Scientist: What surface does this nanobody cover on its target, a TIGR02301 family protein from Hyphomicrobiales?

Colleague: A mostly helical face, where hydrophobic and aromatic side chains lie among polar and charged ones. The structures and binding effects here are all predictions from modelled interfaces, not measurements.

Scientist: I'll number each chain sequentially, without antibody numbering.

The target sequence is MTRANRLRYVFAAALCLAVTTPATAQTVQPPYEARLIRLSEIVGSVHYLRTLCLKTDEGWRTKMQALIDLEATDPERRARFVAAFNKGYRSFASVHRKCNTVAIEAEELYRKQGLELASEIIARYGN

The starting nanobody, our first template, is QVQLVESGGGLVQPGGSLRLSCAASGFTSDDYVSGWFRQDPGKEREFVAALSWDGVPLAYADSVKGRFTISRDNAKNTLYLQMNNPKPEDTAVYYCARTYDYLSPNKPSTYDYWGQGTQVTVSS

The predicted pose of the binder on its target:
């Protein structure tokens, strides 16, 4: 009996178990949840890039903080927005330490995307 | 076993300067936000300043902007608060703290670890 045969049986069993995972009741989320998580990530990136290149973020972090304070009273949900914000911040902070043309262009792009996404959330789900 | 220890507090004249230090030990990662807070007896803790993992100041309280500077050493073991031009209203116990929350570094409730504090007194 070879190792390859045992590995194939184990993989086949694992694949079958993964395919047959029991259905669970899904947590109901607001229809804007994915967009709001994406917005938190964008604001994290904008916050870093503006701090790096402009020495001030002009209230992007504090406005996002205020929005999440209103939306996420549940600690688990708040943690997801914080994780997204951290991810956006670290995506640039880990590789870009100096303000250059790439950082300036990234700030403009992400700022425009953030404004567009915020407007979309308000237009679709406001009220 | 993690520990934050403040030092450098004391009496300072208005218009002078003082530098607070916070030594960190026992931490296994460096992805924390580091913060300075202060507290008068009988009052809630007040945010002063926060520094990201990468050494970038994330925020300052409006009352200290232009006068206080948050920083750390190259080894990332010691956090500093440089207090220039202190005023009598800066008199407080100063605490250093750490959190994973980059979004809300100004909220005491987001901080997981706290030092025991150091007294700063600004005389008239």

How do they meet?

Colleague: The binder's CDR2 lies against target Thr51 and Tyr89. In CDR3, Tyr102 rests on target Phe85, Asn86 and Tyr89, while Leu103 sits among target Met64, Gln65, Ile68, Val82 and Phe85. Binder Lys107 forms a salt bridge with target Asp69.

Scientist: What does D54E/P57V/L103F do?

Colleague: That mutant is predicted to be harmful. Phe103 keeps the leucine's contacts, but CDR2 rearranges. Binder Glu54 lies against target Tyr48, giving up the aspartate's hydrogen bond and packing with target Tyr89, and Val57 finds no steady partner. Binder Ser52 and Leu58 also leave Tyr89, which may outweigh the contacts gained elsewhere.

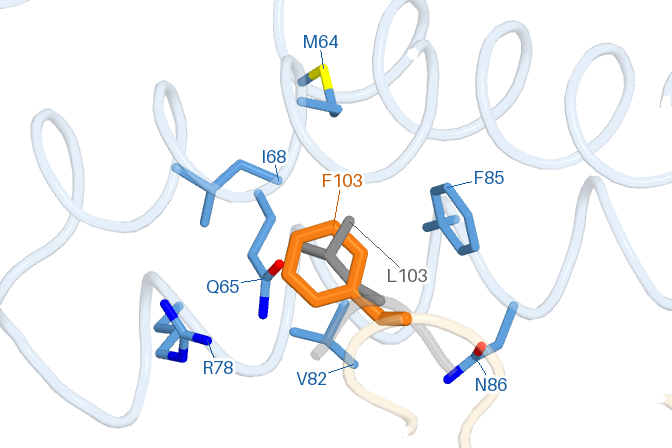
L103F is shown near target Met64, Ile68, Val82 and Phe85, with the old side chain gray, the new one orange and target residues blue. Each close-up shows one of several predicted models, with close polar atoms joined by dashes; the description keeps to bonds found in a majority of the models.

Scientist: And D101A/Y102G, in CDR3?

Colleague: It is predicted to be very harmful, leaving no reliable binding arrangement. In the template, Asp101 touches target Val82 and the Tyr102 ring covers target Phe85, Asn86 and Tyr89. Glycine removes that ring and makes the backbone more flexible, a plausible double cost.

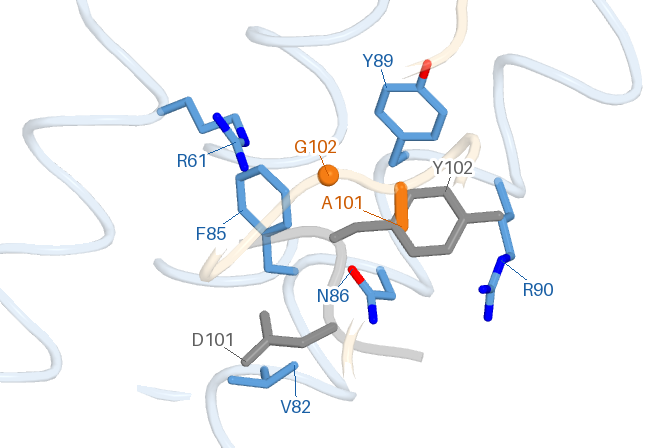
Y102G and D101A are shown with target Val82, Phe85, Asn86 and Tyr89.

Scientist: What about D101H/L103Y?

Colleague: This too is predicted to be severely harmful, and the model cannot place the binder with confidence. Histidine replaces the acid beside target Val82, while tyrosine brings bulk and a hydroxyl to the leucine's largely hydrophobic pocket. Either might fit poorly.

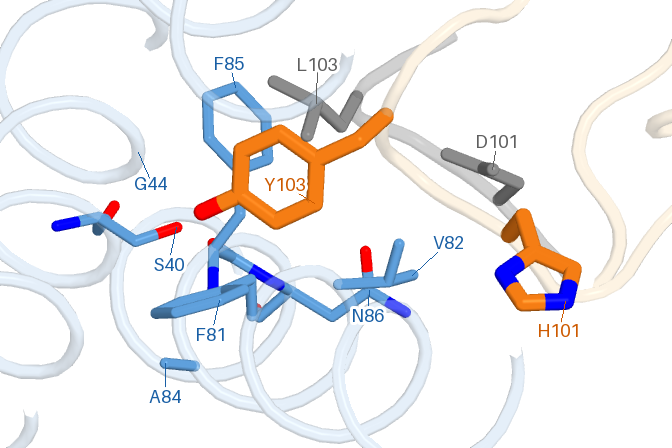
L103Y and D101H, laid onto the template's pose, appear near target Ser40, Phe81, Val82 and Phe85.

Scientist: How does Y102N/L103F fare?

Colleague: The pair is predicted to be very harmful, with no dependable pose. Phe103 could occupy the pocket in the earlier mutant, so suspicion leans toward Asn102, which is small and polar where tyrosine offers a broad face to target Phe85 and Tyr89.

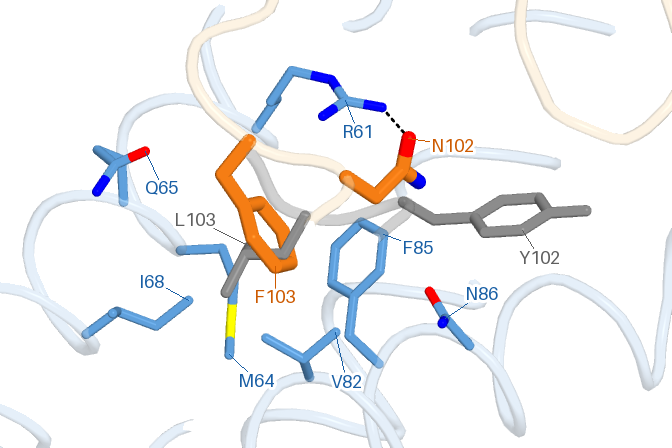
L103F and Y102N are shown with target Met64, Ile68, Phe85 and Asn86.

Scientist: Take A59Q/L103V/N106E.

Colleague: Together they are predicted to be strongly harmful. Binder Gln59 gains a hydrogen bond to target Arg61, and Glu106 forms a salt bridge with that arginine while still bonding to target Gln65. But the shorter Val103 no longer reaches target Met64, and binder Asp54 loses its hydrogen bond to target Tyr89. Exposed polar contacts compete with water, so they may not repay those losses.

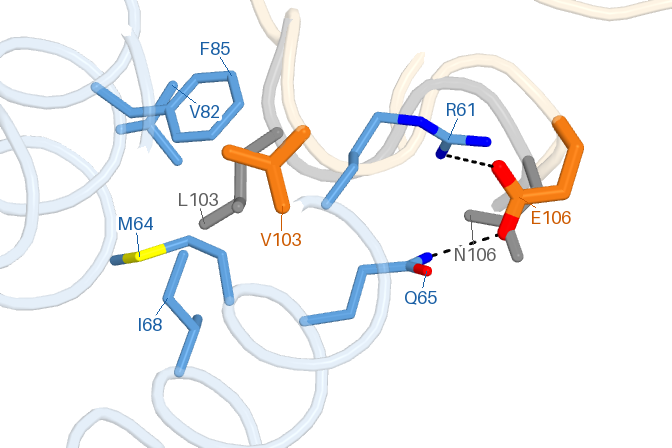
L103V and N106E are shown with target Arg61, Met64, Gln65 and Ile68.

Scientist: What happens with L58Y/Y102H?

Colleague: This mutant is predicted to be helpful, and it becomes the template. Where binder Leu58 simply touches target Tyr89, tyrosine hydrogen-bonds to it and leans on target His47. His102 loses contact with target Phe85 but keeps Tyr89 and the backbone bond to Asn86. Binder Asp30, Trp53 and Val56 pick up target Arg97, Tyr48 and Lys55 respectively, although Ser52, Asp54 and Tyr100 lose hydrogen bonds. The wider coverage may explain the gain.

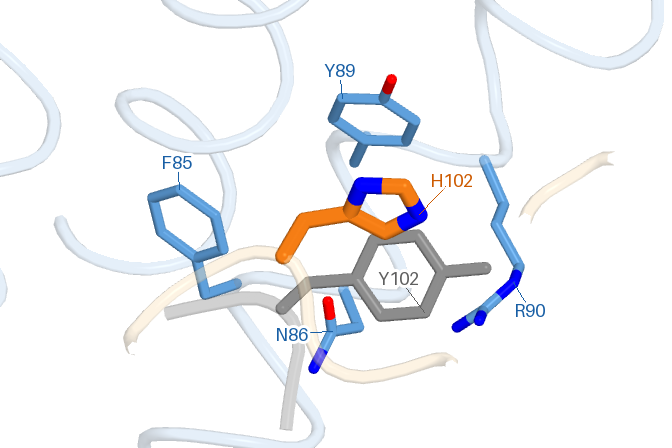
Y102H is shown with target Phe85, Asn86, Tyr89 and Arg90.

Scientist: On that template, what does S52Y/L103I do?

Colleague: It is predicted to be helpful, so both substitutions carry forward. Binder Ser52 only grazes target Thr51, whereas Tyr52 packs against target His47 and Tyr89 and hydrogen-bonds to the histidine. Ile103 keeps the leucine's contacts and adds target Val82, which this template's leucine misses. The pose shifts: binder Asp54 returns to Tyr89, Trp53 moves from target Tyr48 and Arg97 to Ala93, and the Asp30 salt bridge goes. Both sites seem better filled, though their contributions cannot be separated.

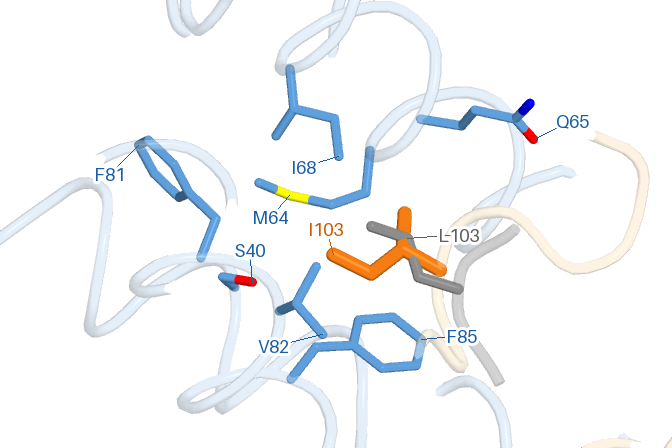
L103I is shown among target Met64, Ile68, Val82 and Phe85.

Scientist: And Y52W/I103M/S104A?

Colleague: The prediction is that it is very harmful. Binder Trp52 reaches target Tyr89 and Ala93 but abandons His47, while neighbouring Trp53 loses those very partners, as if displaced. Met103 trades target Met64 and Val82 for Phe81. Ala104 lacks the hydroxyl that bonds to target Arg78, and binder Asp54 loses its bond to Tyr89.

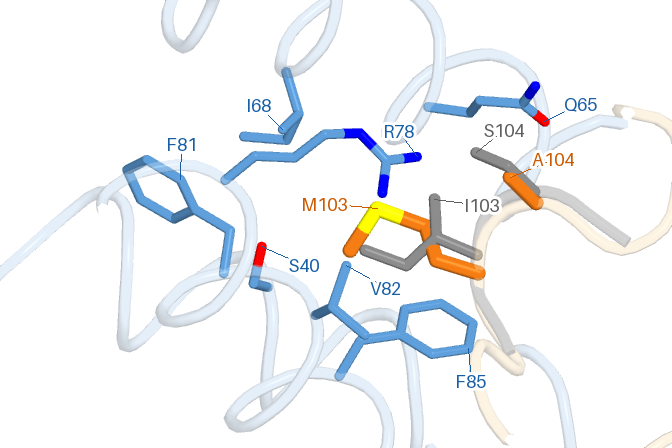
I103M and S104A are shown with target Gln65, Arg78, Phe81 and Val82.

Scientist: What is the outcome of Y100N/I103V?

Colleague: It is predicted to be markedly harmful. Binder position 100 bonds to target Asn86 through its backbone, and asparagine preserves that. Valine, a carbon smaller than isoleucine, again falls short of target Met64, and binder Val56 comes away from target Tyr48 and Leu52. Looser packing is a reasonable inference, though Tyr100 might also support its own loop.

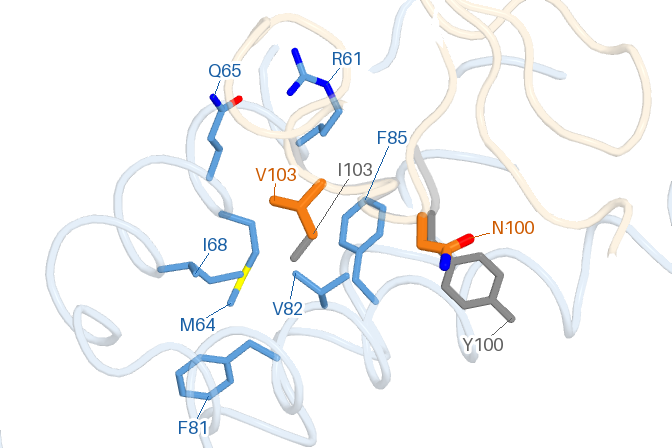
I103V and Y100N are shown with target Met64, Ile68, Val82 and Phe85.

Scientist: Consider Y58F/I103D.

Colleague: That combination is predicted to be very harmful, and no convincing complex emerges. Binder Tyr58 only brushes target Lys55 in this template, so losing its hydroxyl looks minor. Aspartate at 103 is the likelier problem, since burying a charge among target Met64, Ile68, Val82 and Phe85 means stripping away its water.

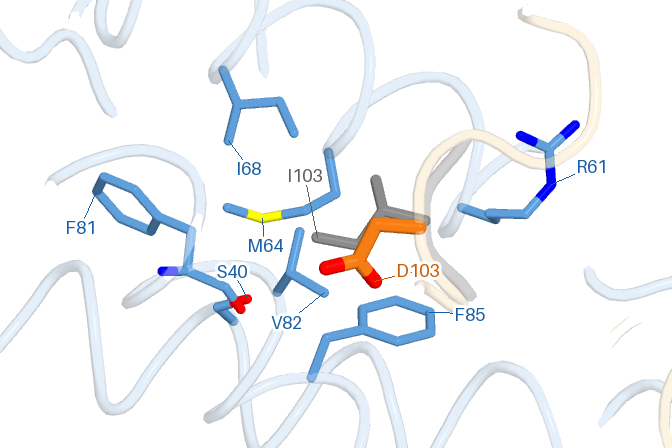
I103D, laid onto the template's pose, appears with target Met64, Ile68, Val82 and Phe85.

Scientist: What about P57R/Y58K, in CDR2?

Colleague: They are predicted to be highly harmful, with the pose left uncertain. Binder Pro57 now nestles against target His47, Thr51 and Tyr89, where a long arginine may not fit. Both substitutions also put positive charge near target Lys55, which could repel it.

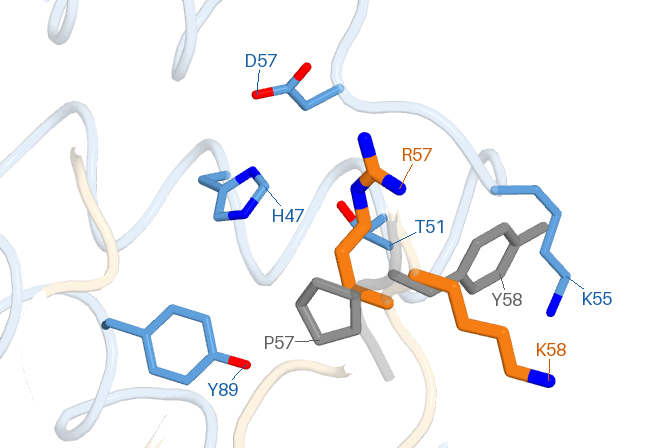
P57R and Y58K, laid onto the template's pose, appear with target His47, Thr51, Lys55 and Tyr89.

Scientist: How does N106Y/K107R come out?

Colleague: It is predicted to be very harmful. Binder Tyr106 exchanges the asparagine's hydrogen bond to target Gln65 for packing on Arg61. Arg107 keeps the salt bridge with target Asp69 and adds contact with Gln65, but remains near the like-charged Arg78. Those local changes hardly explain so large a drop. Farther away, binder Val56 loses target Tyr48, Thr51 and Leu52, which may matter more.

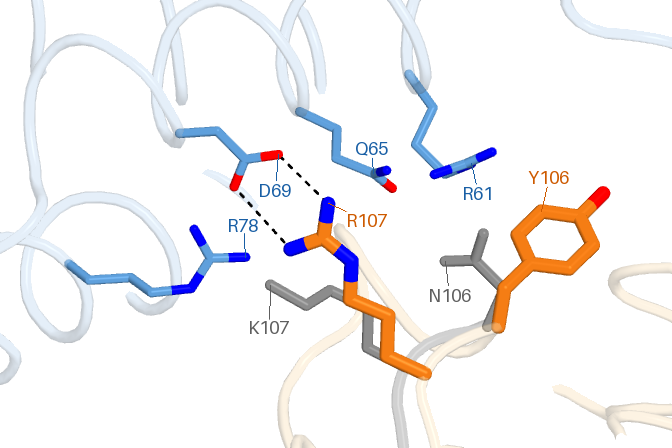
K107R and N106Y are shown with target Arg61, Gln65, Asp69 and Arg78.

Scientist: And Y32D/P57S/H102Y?

Colleague: This one is predicted to be helpful and becomes the template. The restored Tyr102 covers target Phe85, Asn86 and Tyr89, as histidine does in the preceding template, and also packs against and hydrogen-bonds to Arg90. Binder Ser57 gives up target Thr51 but keeps His47 and Tyr89, adding a hydrogen bond to the latter that proline cannot donate. Binder Tyr58 gains a bond to the backbone of target Lys55. Position 32 has no steady target contact before or after, so its role is unclear.

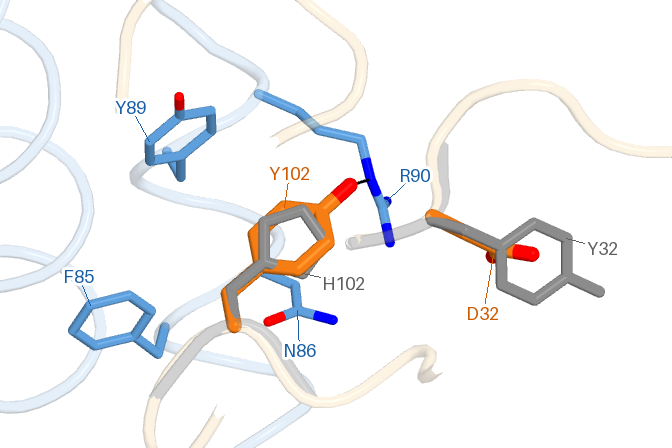
H102Y and Y32D are shown with target Phe85, Asn86, Tyr89 and Arg90.

Scientist: What does W53Y/Y102K do from there?

Colleague: It is predicted to be severely harmful. Binder Tyr53 fails to hold the tryptophan's contacts with target Tyr89 and Ala93. Lys102 retains only target Phe85, and swaps a hydrogen-bond partner of Arg90 for a like charge. Binder Ser57 also slips off target His47. Much of the packing around Tyr89 disappears, a likely cause.

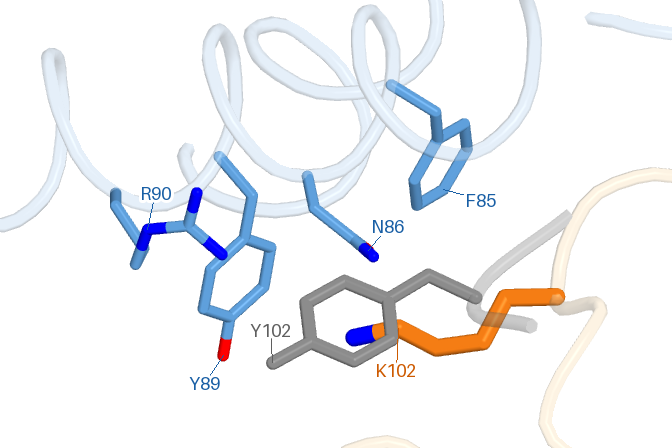
Y102K is shown with target Phe85, Asn86, Tyr89 and Arg90.

Scientist: And Y102W/I103E?

Colleague: That mutant is predicted to be very harmful, with no trustworthy placement on the target. Glutamate puts charge into the isoleucine's hydrophobic pocket, as aspartate does. Tryptophan is bulkier than tyrosine and lacks its hydroxyl for target Arg90, but it cannot be judged apart from the glutamate.

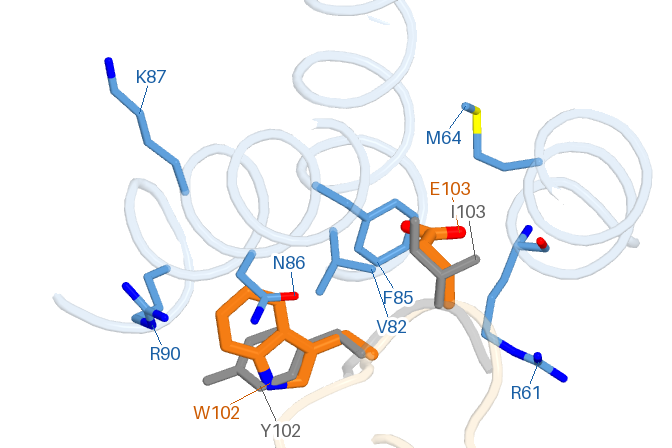
Y102W and I103E, laid onto the template's pose, appear with target Met64, Val82, Phe85 and Arg90.

Scientist: Which design comes out best overall?

Colleague: The one carrying Y32D/S52Y/P57S/L58Y/L103I, with position 102 back at its original tyrosine. It is predicted to bind far better than the start, and its modelled interface is confident.

Its sequence is QVQLVESGGGLVQPGGSLRLSCAASGFTSDDDVSGWFRQDPGKEREFVAALYWDGVSYAYADSVKGRFTISRDNAKNTLYLQMNNPKPEDTAVYYCARTYDYISPNKPSTYDYWGQGTQVTVSS

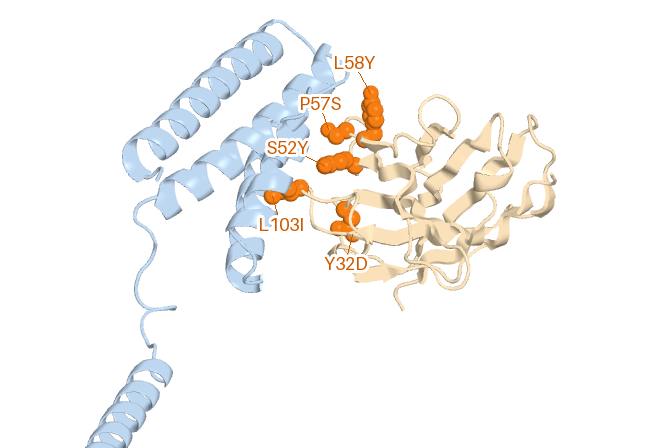
The final complex shows the target in pale blue and the binder in pale orange, with side chains that differ from the start as orange spheres.

Scientist: So what does this target want from a binder?

Colleague: The predictions favor a medium, branched hydrophobic side chain at binder position 103, isoleucine or leucine, filling the pocket around target Met64, Ile68, Val82 and Phe85. At 102 they favor tyrosine, which spans target Phe85, Asn86, Tyr89 and Arg90, though histidine is tolerated.

In CDR2, they favor surrounding target Tyr89 with binder Tyr52, Trp53, Asp54 and Ser57, combining ring packing with hydrogen bonds and also engaging target His47. Binder Val56 covers target Tyr48, Thr51 and Leu52, and Tyr58 reaches the Lys55 backbone. Toward the edges, binder Asn106 bonds to target Gln65, while Asp31 and Lys107 pair with target Arg90 and Asp69 respectively.

The predictions argue against charged, smaller or bulkier residues at 103, losing the ring at 102, positive charges at 57 and 58, and gaining edge contacts at the expense of central packing. Because every mutant combines substitutions, each of these preferences remains an inference.